The starting design is an antibody Fv that sits against a helical face of programmed cell death protein 5, making contact mostly through its heavy chain. All structures and binding outcomes here are computational estimates, and none has been measured.

Target: MADEELEVLRKQRLAELQAKHGDPGDAAQQEAKQREAEMRNSILAQVLDQSARARLSNLALVKPEKSKTVENYLIQMARYGQLSGKVSEQGLIEILEKVSQQTEKKTTVKFSRRRVMDSDEDDDY

Starting design: VH: QVQLVQSGAEVKKPGASVKVSCKASGYGSNADPIHWVRQAPGQGLEWMGYIFGLSIITKYNEKFKGKATMTSDTSASTAYMELSSLRSDDTAVYYCARATLFSPGLLYWGQGTTVTVSS VL: DIVMTQSPSTLSASVGDRVTITCKASQSIGTSLAWYQQKPGKAPKLLISDATTLQSGVPSRFSGSGSGTEFTLTISSLQPDDFATYFCQQDYSFPWTFGQGTKLEIK

Folding the sequences together gives this model.
Amino acid sequence: MADEELEVLRKQRLAELQAKHGDPGDAAQQEAKQREAEMRNSILAQVLDQSARARLSNLALVKPEKSKTVENYLIQMARYGQLSGKVSEQGLIEILEKVSQQTEKKTTVKFSRRRVMDSDEDDDY
Amino acid sequence: QVQLVQSGAEVKKPGASVKVSCKASGYGSNADPIHWVRQAPGQGLEWMGYIFGLSIITKYNEKFKGKATMTSDTSASTAYMELSSLRSDDTAVYYCARATLFSPGLLYWGQGTTVTVSS
Amino acid sequence: DIVMTQSPSTLSASVGDRVTITCKASQSIGTSLAWYQQKPGKAPKLLISDATTLQSGVPSRFSGSGSGTEFTLTISSLQPDDFATYFCQQDYSFPWTFGQGTKLEIK
């Protein structure tokens, strides 16, 4: 019943978009993006407890690439059956720390200019 | 564009080991698992296992447990597969591959690494 | 392990022919089946996922059908570029398994 009503509404919305743009490719692309977002959110709701989900949502506002990486990881872990229950906020913090350590290691590698930093030590003279 | 670039061909003697690398470029994403698939000369494809680089979670095809060891260096976006105690029947092309988030098919493949084991 | 059996093992055909390759699973896998094309010296190329979903950039002459235990790859009008080996693969359960392959040769 609700699914049939939702499908009618989606068809109406698709027809309206097609009438405006005259390009069914754009409307189909928007529909596909909406379905992907709905599926992503549904999976994340199943694999994260409320506190973890709230933390990840806040991270998305500040560091969207890091947030996307963690979301993709959790979705793939769920697909592969590698999650035994909902991830707690503490579990999420541990995952986020592993991602941050990788970023920090890349930043440390950029310090191959340590001889330039020795020039800063000369200023301490 | 996602690319998987593998290390070059290897010729080894029986009893040696080899470590094949698979570097992801274009996306840099560490979220997706890397799968390993082998193909012996003139033969079909065999799934060997996968590794999640971010967590180092692995799953092996039981046939290859003890033969293959999968590892990852997520800061370099590189997965590795080491084959130990090589025998002549380990001669094959070894592929790394990756699926997309919402399509289960192995969409992205490395070019393959030929490992030849001969005395 | 789920055994995937392809038929035929070798198929000879001419340009313009309609060809059909069959893949049977030893147990039901729903629609969790992919088809790959492989040319000599090259990595496999994904053609179809989830039994029927054509990958972007794959010509529309390729189609997949089936569910459960029996699946079909069809090329509606064979082109010179289509002479290759074709593999089915199930991703229903681990270990993932491939069919033994079907070599499509020029007649």

Numbering runs sequentially along each chain, with no antibody scheme, and residues not marked heavy or light belong to the target. Target Y80 is surrounded by heavy P33, H35, Y50 and F52 and light F94 and W96. Heavy F52 also lies across target Y73, Q76 and M77, while heavy A31, L54 and S55 gather around Y73. Heavy D32 hydrogen-bonds to Q76, heavy N30 to Q102, and CDR-H3 reaches across to E36.

The first variant is heavy S103→Y, and neither it nor the starting design is predicted to be the better binder. The CDR-H3 serine only grazes R79. The tyrosine hydrogen-bonds to it through backbone, and neighbouring heavy F102 picks up R40 and I75. These extra contacts bring no evident gain, so the start remains the incumbent, the best design so far.

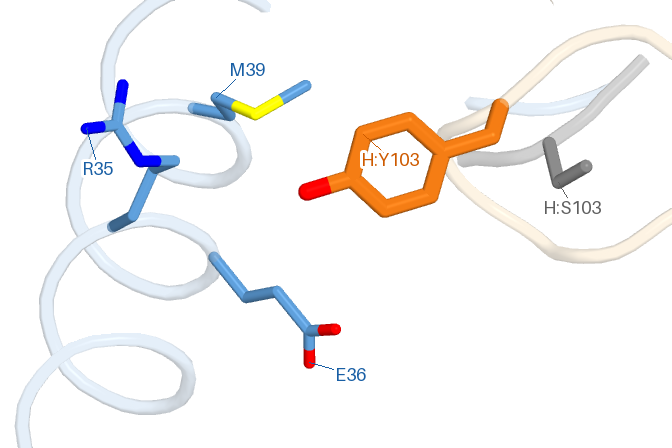
Heavy S103→Y near target R35, E36 and M39, with the old side chain gray, the new one orange and target residues blue. Each close-up shows one of several predicted models, with close polar atoms joined by dashes; the discussion ignores those that don't recur across predictions.

Heavy P104→D has essentially no effect on predicted binding. Where the proline brushes R79, the aspartate forms a salt bridge, and heavy S77 gains a hydrogen bond to Q102. The cost of desolvating the charges may cancel their attraction. The proline stays.

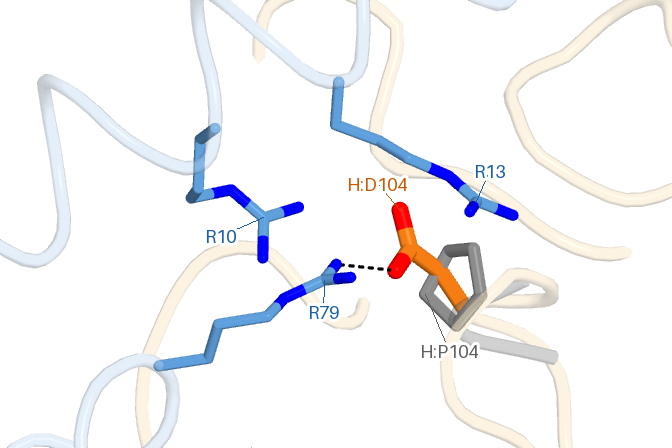
Heavy P104→D with target R10, R13 and R79, the old binder laid onto the new pose.

The heavy P33→T mutant should bind less avidly than the incumbent, by this prediction. Threonine keeps this CDR-H1 position against Y80 and adds a hydrogen bond to Q76, but the pose shifts. Heavy A31 and S55 lose interactions with Y73, and heavy D32 loses its bond to Q76, although heavy F102 gains packing. Proline probably holds the loop in a shape that serves its neighbours.

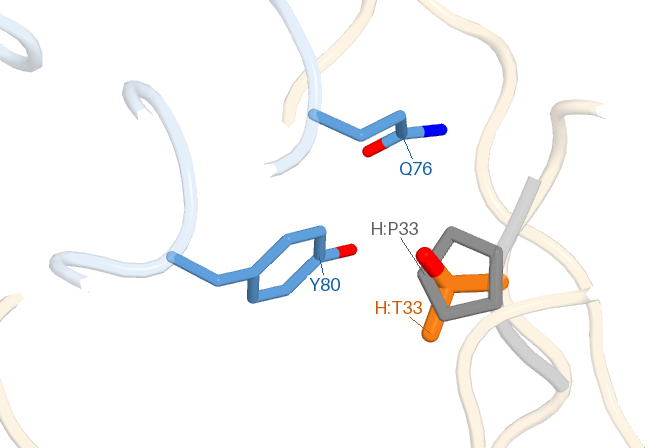
Heavy P33→T with target Q76 and Y80, the old binder laid onto the new pose.

For heavy F52→K, we'd expect binding to be far weaker than the incumbent's. The CDR-H2 phenylalanine covers Y73, Q76, M77 and Y80, a largely aromatic and nonpolar patch. The variant cannot be placed reliably, so its contacts are unknown, but a flexible, charged chain is presumably a poor replacement for a flat ring here.

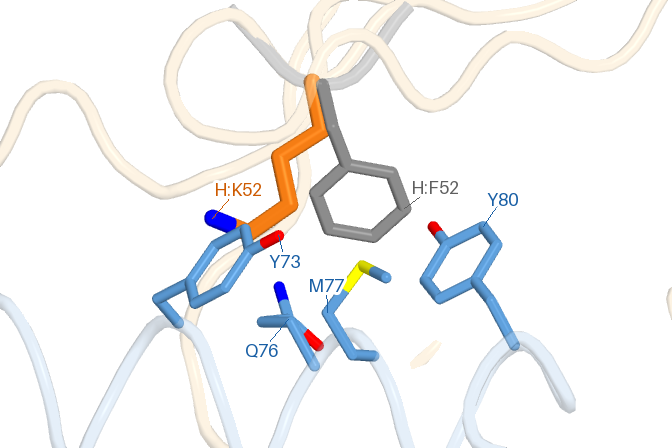
Heavy F52→K with target Y73, Q76, M77 and Y80, the variant laid onto the earlier pose.

Introducing heavy Y50→K sharply lowers predicted affinity. This tyrosine, also in CDR-H2, rests against Y80 and hydrogen-bonds to Q82. With lysine, no trustworthy arrangement of the complex emerges. The likely trouble is losing a wall of the Y80 pocket, perhaps compounded by the charge.

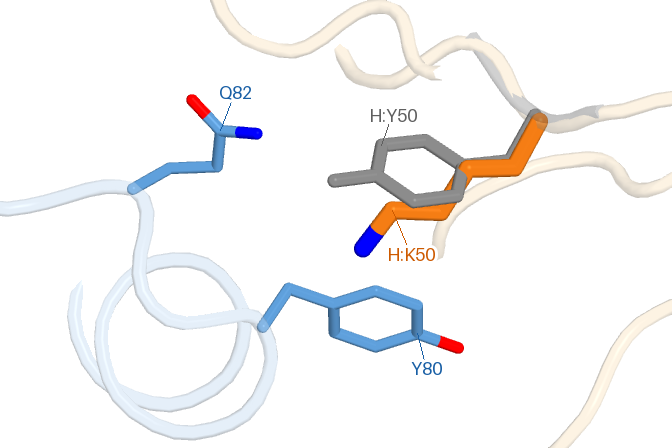
Heavy Y50→K with target Y80 and Q82, the variant laid onto the earlier pose.

Between the incumbent and the heavy N30→I variant, the better predicted binder is the variant. This CDR-H1 position trades its hydrogen bond to Q102 for packing against T69 and Q102, and heavy A99 gains a backbone hydrogen bond to Q76. A peripheral hydrogen bond competes with water, so covering the threonine methyl and glutamine methylenes may be worth more. This variant becomes the incumbent.

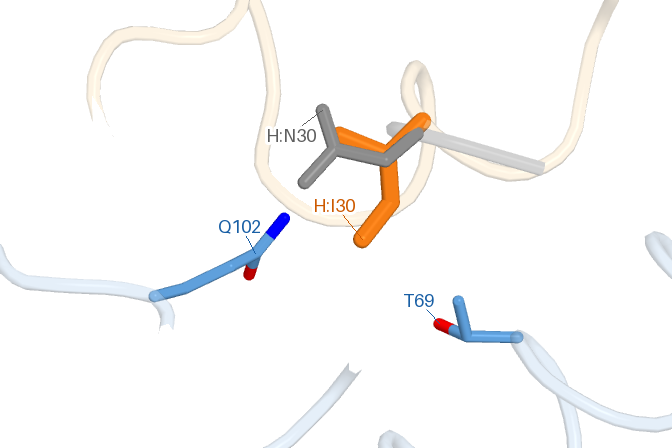
Heavy N30→I with target T69 and Q102, the old binder laid onto the new pose.

Heavy Y50→A is computed to be strongly unfavorable. Alanine makes no lasting contact with the target, giving up both Y80 and Q82. Heavy L54 also loses its packing against K98, and heavy A99 its bond to Q76, and new CDR-H3 contacts with R79 and M39 do not compensate. Since no charge is introduced, losing the tyrosine side chain seems damaging in itself.

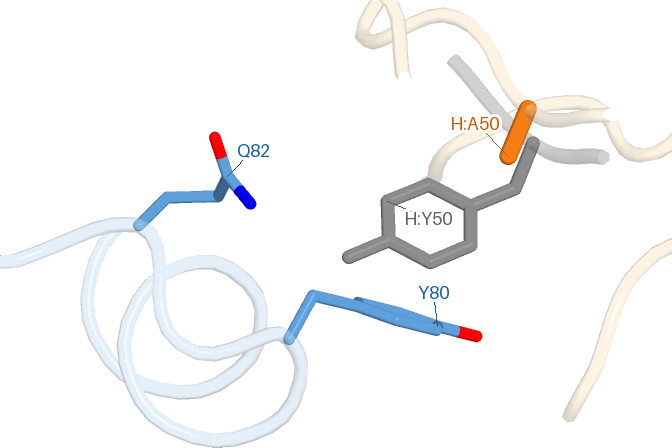
Heavy Y50→A with target Y80 and Q82.

The heavy Y50→F mutant is expected to bind about as well as the incumbent. Phenylalanine cannot hydrogen-bond to Q82, but it lies against both that residue and Y80. Taken with lysine and alanine, this suggests that the ring matters and the hydroxyl is dispensable. The incumbent keeps its tyrosine.

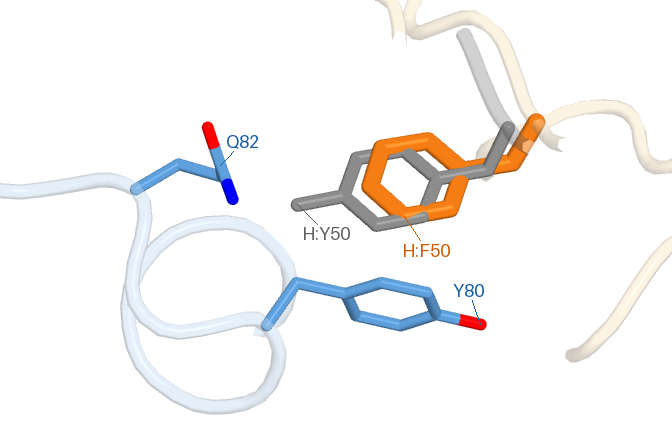
Heavy Y50→F with target Y80 and Q82.

With heavy P33→W, we'd expect much weaker binding than the incumbent's. Proline fits against Y80, whereas the tryptophan variant has no dependable docking to inspect. An indole may simply be too large for the pocket. Since the much smaller threonine also loses ground, the position probably needs proline's rigidity as well as its compactness.

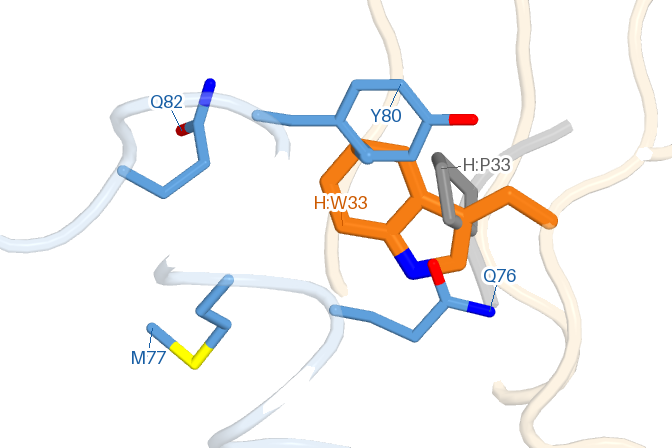
Heavy P33→W with target Q76, M77, Y80 and Q82.

Putting heavy L54→N into the binder greatly lowers its modelled affinity. In the incumbent, this CDR-H2 leucine nestles among Y73, K98 and V99, with a backbone hydrogen bond to K98. Asparagine merely skims Q102, the pose moves, and heavy A31 and S55 lose interactions with Y73, even as heavy F102 adds contacts. The two side chains are similar in size, which points to hydrophobicity as the requirement.

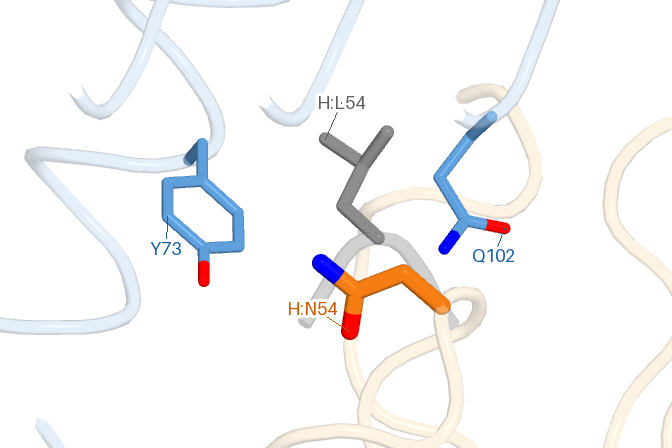
Heavy L54→N with target Y73 and Q102, the old binder laid onto the new pose.

Of the incumbent and the heavy S55→R variant, neither is predicted to bind better. Serine hydrogen-bonds to Y73, while arginine makes a backbone bond to it and stretches along Y73 and I95. There is evidently room for a long side chain, though ordering it may cost what the packing earns. Serine is retained.

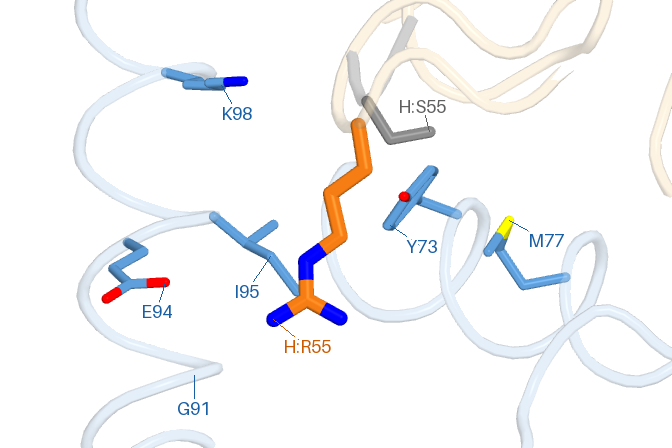
Heavy S55→R with target Y73, M77, E94, I95 and K98.

Heavy D32→Y comes out as favorable for predicted binding. The CDR-H1 aspartate hydrogen-bonds to Q76, whereas tyrosine lays its ring against Q76 and bonds to N72. CDR-H3 adjusts too: heavy L101 swaps packing on Q76 for backbone bonds to Q76 and R79, heavy A99 releases Q76, and heavy F102 meets M39. The gain plausibly comes from covering the helix while still offering a polar partner. The new incumbent carries heavy N30→I + D32→Y.

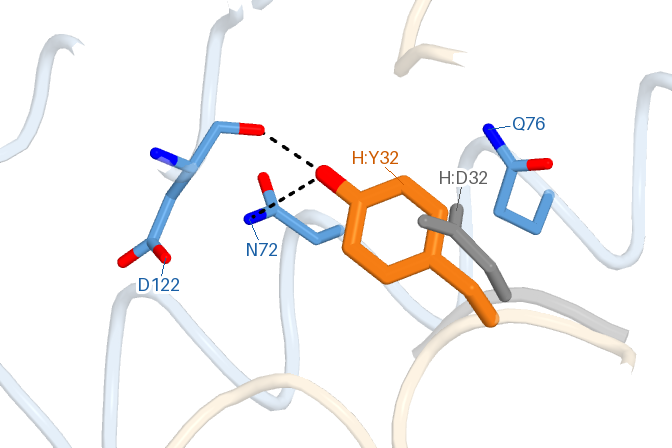
Heavy D32→Y with target N72, Q76 and D122.

The heavy Y32→T mutant is predicted to bind less avidly than this incumbent. Threonine scarcely reaches Q76 and loses the bond to N72, and heavy L101 goes back from bonding with Q76 to packing against it. A hydroxyl alone appears insufficient without the ring's reach and surface, so tyrosine stays.

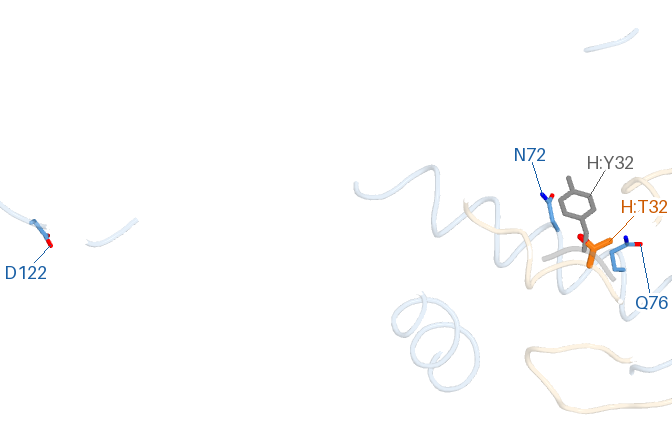
Heavy Y32→T with target N72, Q76 and D122.

For heavy H35→Y, we'd expect binding to fall far below the incumbent's. Both side chains touch Y80 and hydrogen-bond to it from the end of CDR-H1, and the only contact lost is the backbone bond between heavy L101 and R79. That hardly explains so large a drop, though the bigger ring may crowd the pocket.

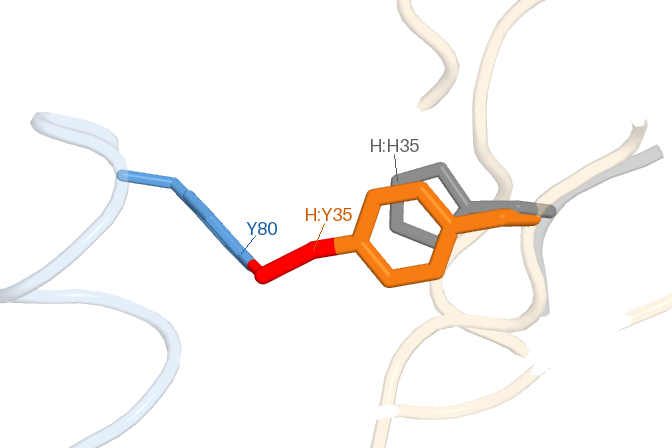
Heavy H35→Y with target Y80.

Introducing heavy R98→N lowers computed affinity. Neither residue holds a consistent contact with the target, yet the pose shifts and heavy L101 exchanges its backbone bond to Q76 for packing. Arginine at the base of CDR-H3 often braces that loop, so the effect is probably indirect.

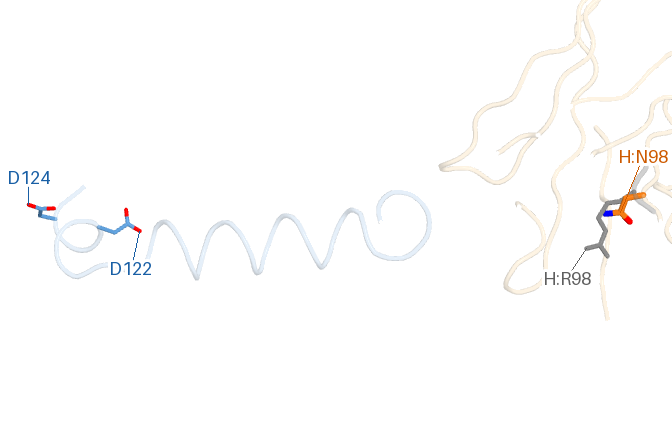
Heavy R98→N with target D122 and D124.

Comparing the light Y92→H variant with the incumbent, neither is the better predicted binder. The CDR-L3 tyrosine has a backbone hydrogen bond to K11, and histidine makes no persistent contact. That outlying bond seems to contribute little, and the incumbent stands.

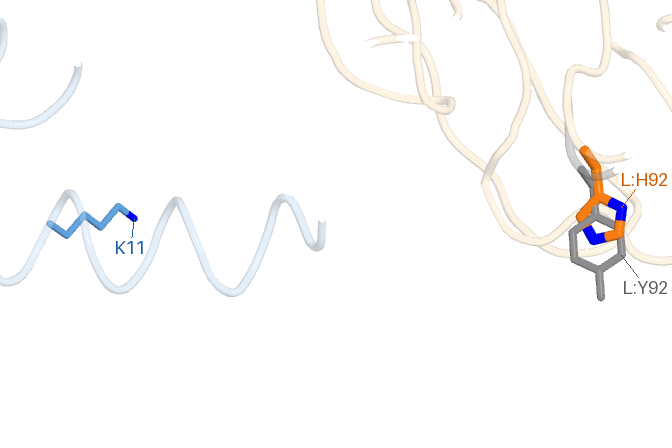
Light Y92→H with target K11.

The best design overall is heavy N30→I + D32→Y. It is predicted to bind far better than the start, and its interface is modelled with confidence.

Final design: VH: QVQLVQSGAEVKKPGASVKVSCKASGYGSIAYPIHWVRQAPGQGLEWMGYIFGLSIITKYNEKFKGKATMTSDTSASTAYMELSSLRSDDTAVYYCARATLFSPGLLYWGQGTTVTVSS VL: DIVMTQSPSTLSASVGDRVTITCKASQSIGTSLAWYQQKPGKAPKLLISDATTLQSGVPSRFSGSGSGTEFTLTISSLQPDDFATYFCQQDYSFPWTFGQGTKLEIK

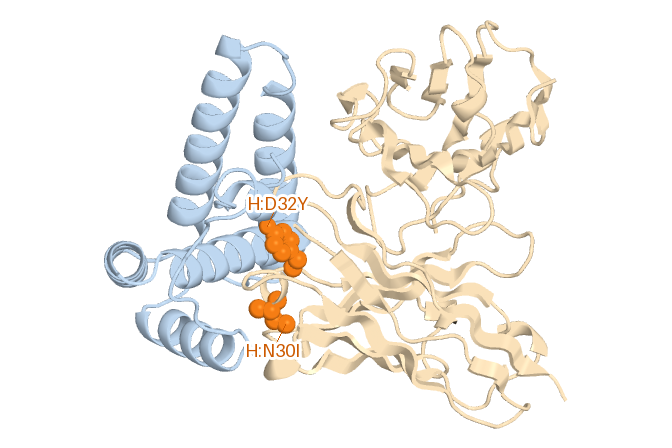
The whole final complex, with the target pale blue, the binder pale orange and the side chains that differ from the start as orange spheres.

The predictions favor a binder that closely covers the target helix from T69 to Y80. Around Y80, that means an aromatic ring at heavy 50, where tyrosine and phenylalanine both serve, phenylalanine at heavy 52, proline at heavy 33, and histidine over tyrosine at heavy 35. The patch formed by Y73, K98 and V99 prefers hydrophobic leucine at heavy 54. The gains come from a nonpolar side chain at heavy 30 beside Q102, and from a tyrosine at heavy 32 that spans N72 and Q76. Heavy R98 is worth keeping, apparently for loop support.

The changes to avoid are lysine in place of the central rings, truncation at heavy 50, a polar residue at heavy 54, and added bulk at heavy 33 or 35. Heavy 55, 103 and 104 and light 92 tolerate the substitutions tried, but even a new salt bridge among them leaves predicted binding about where it was.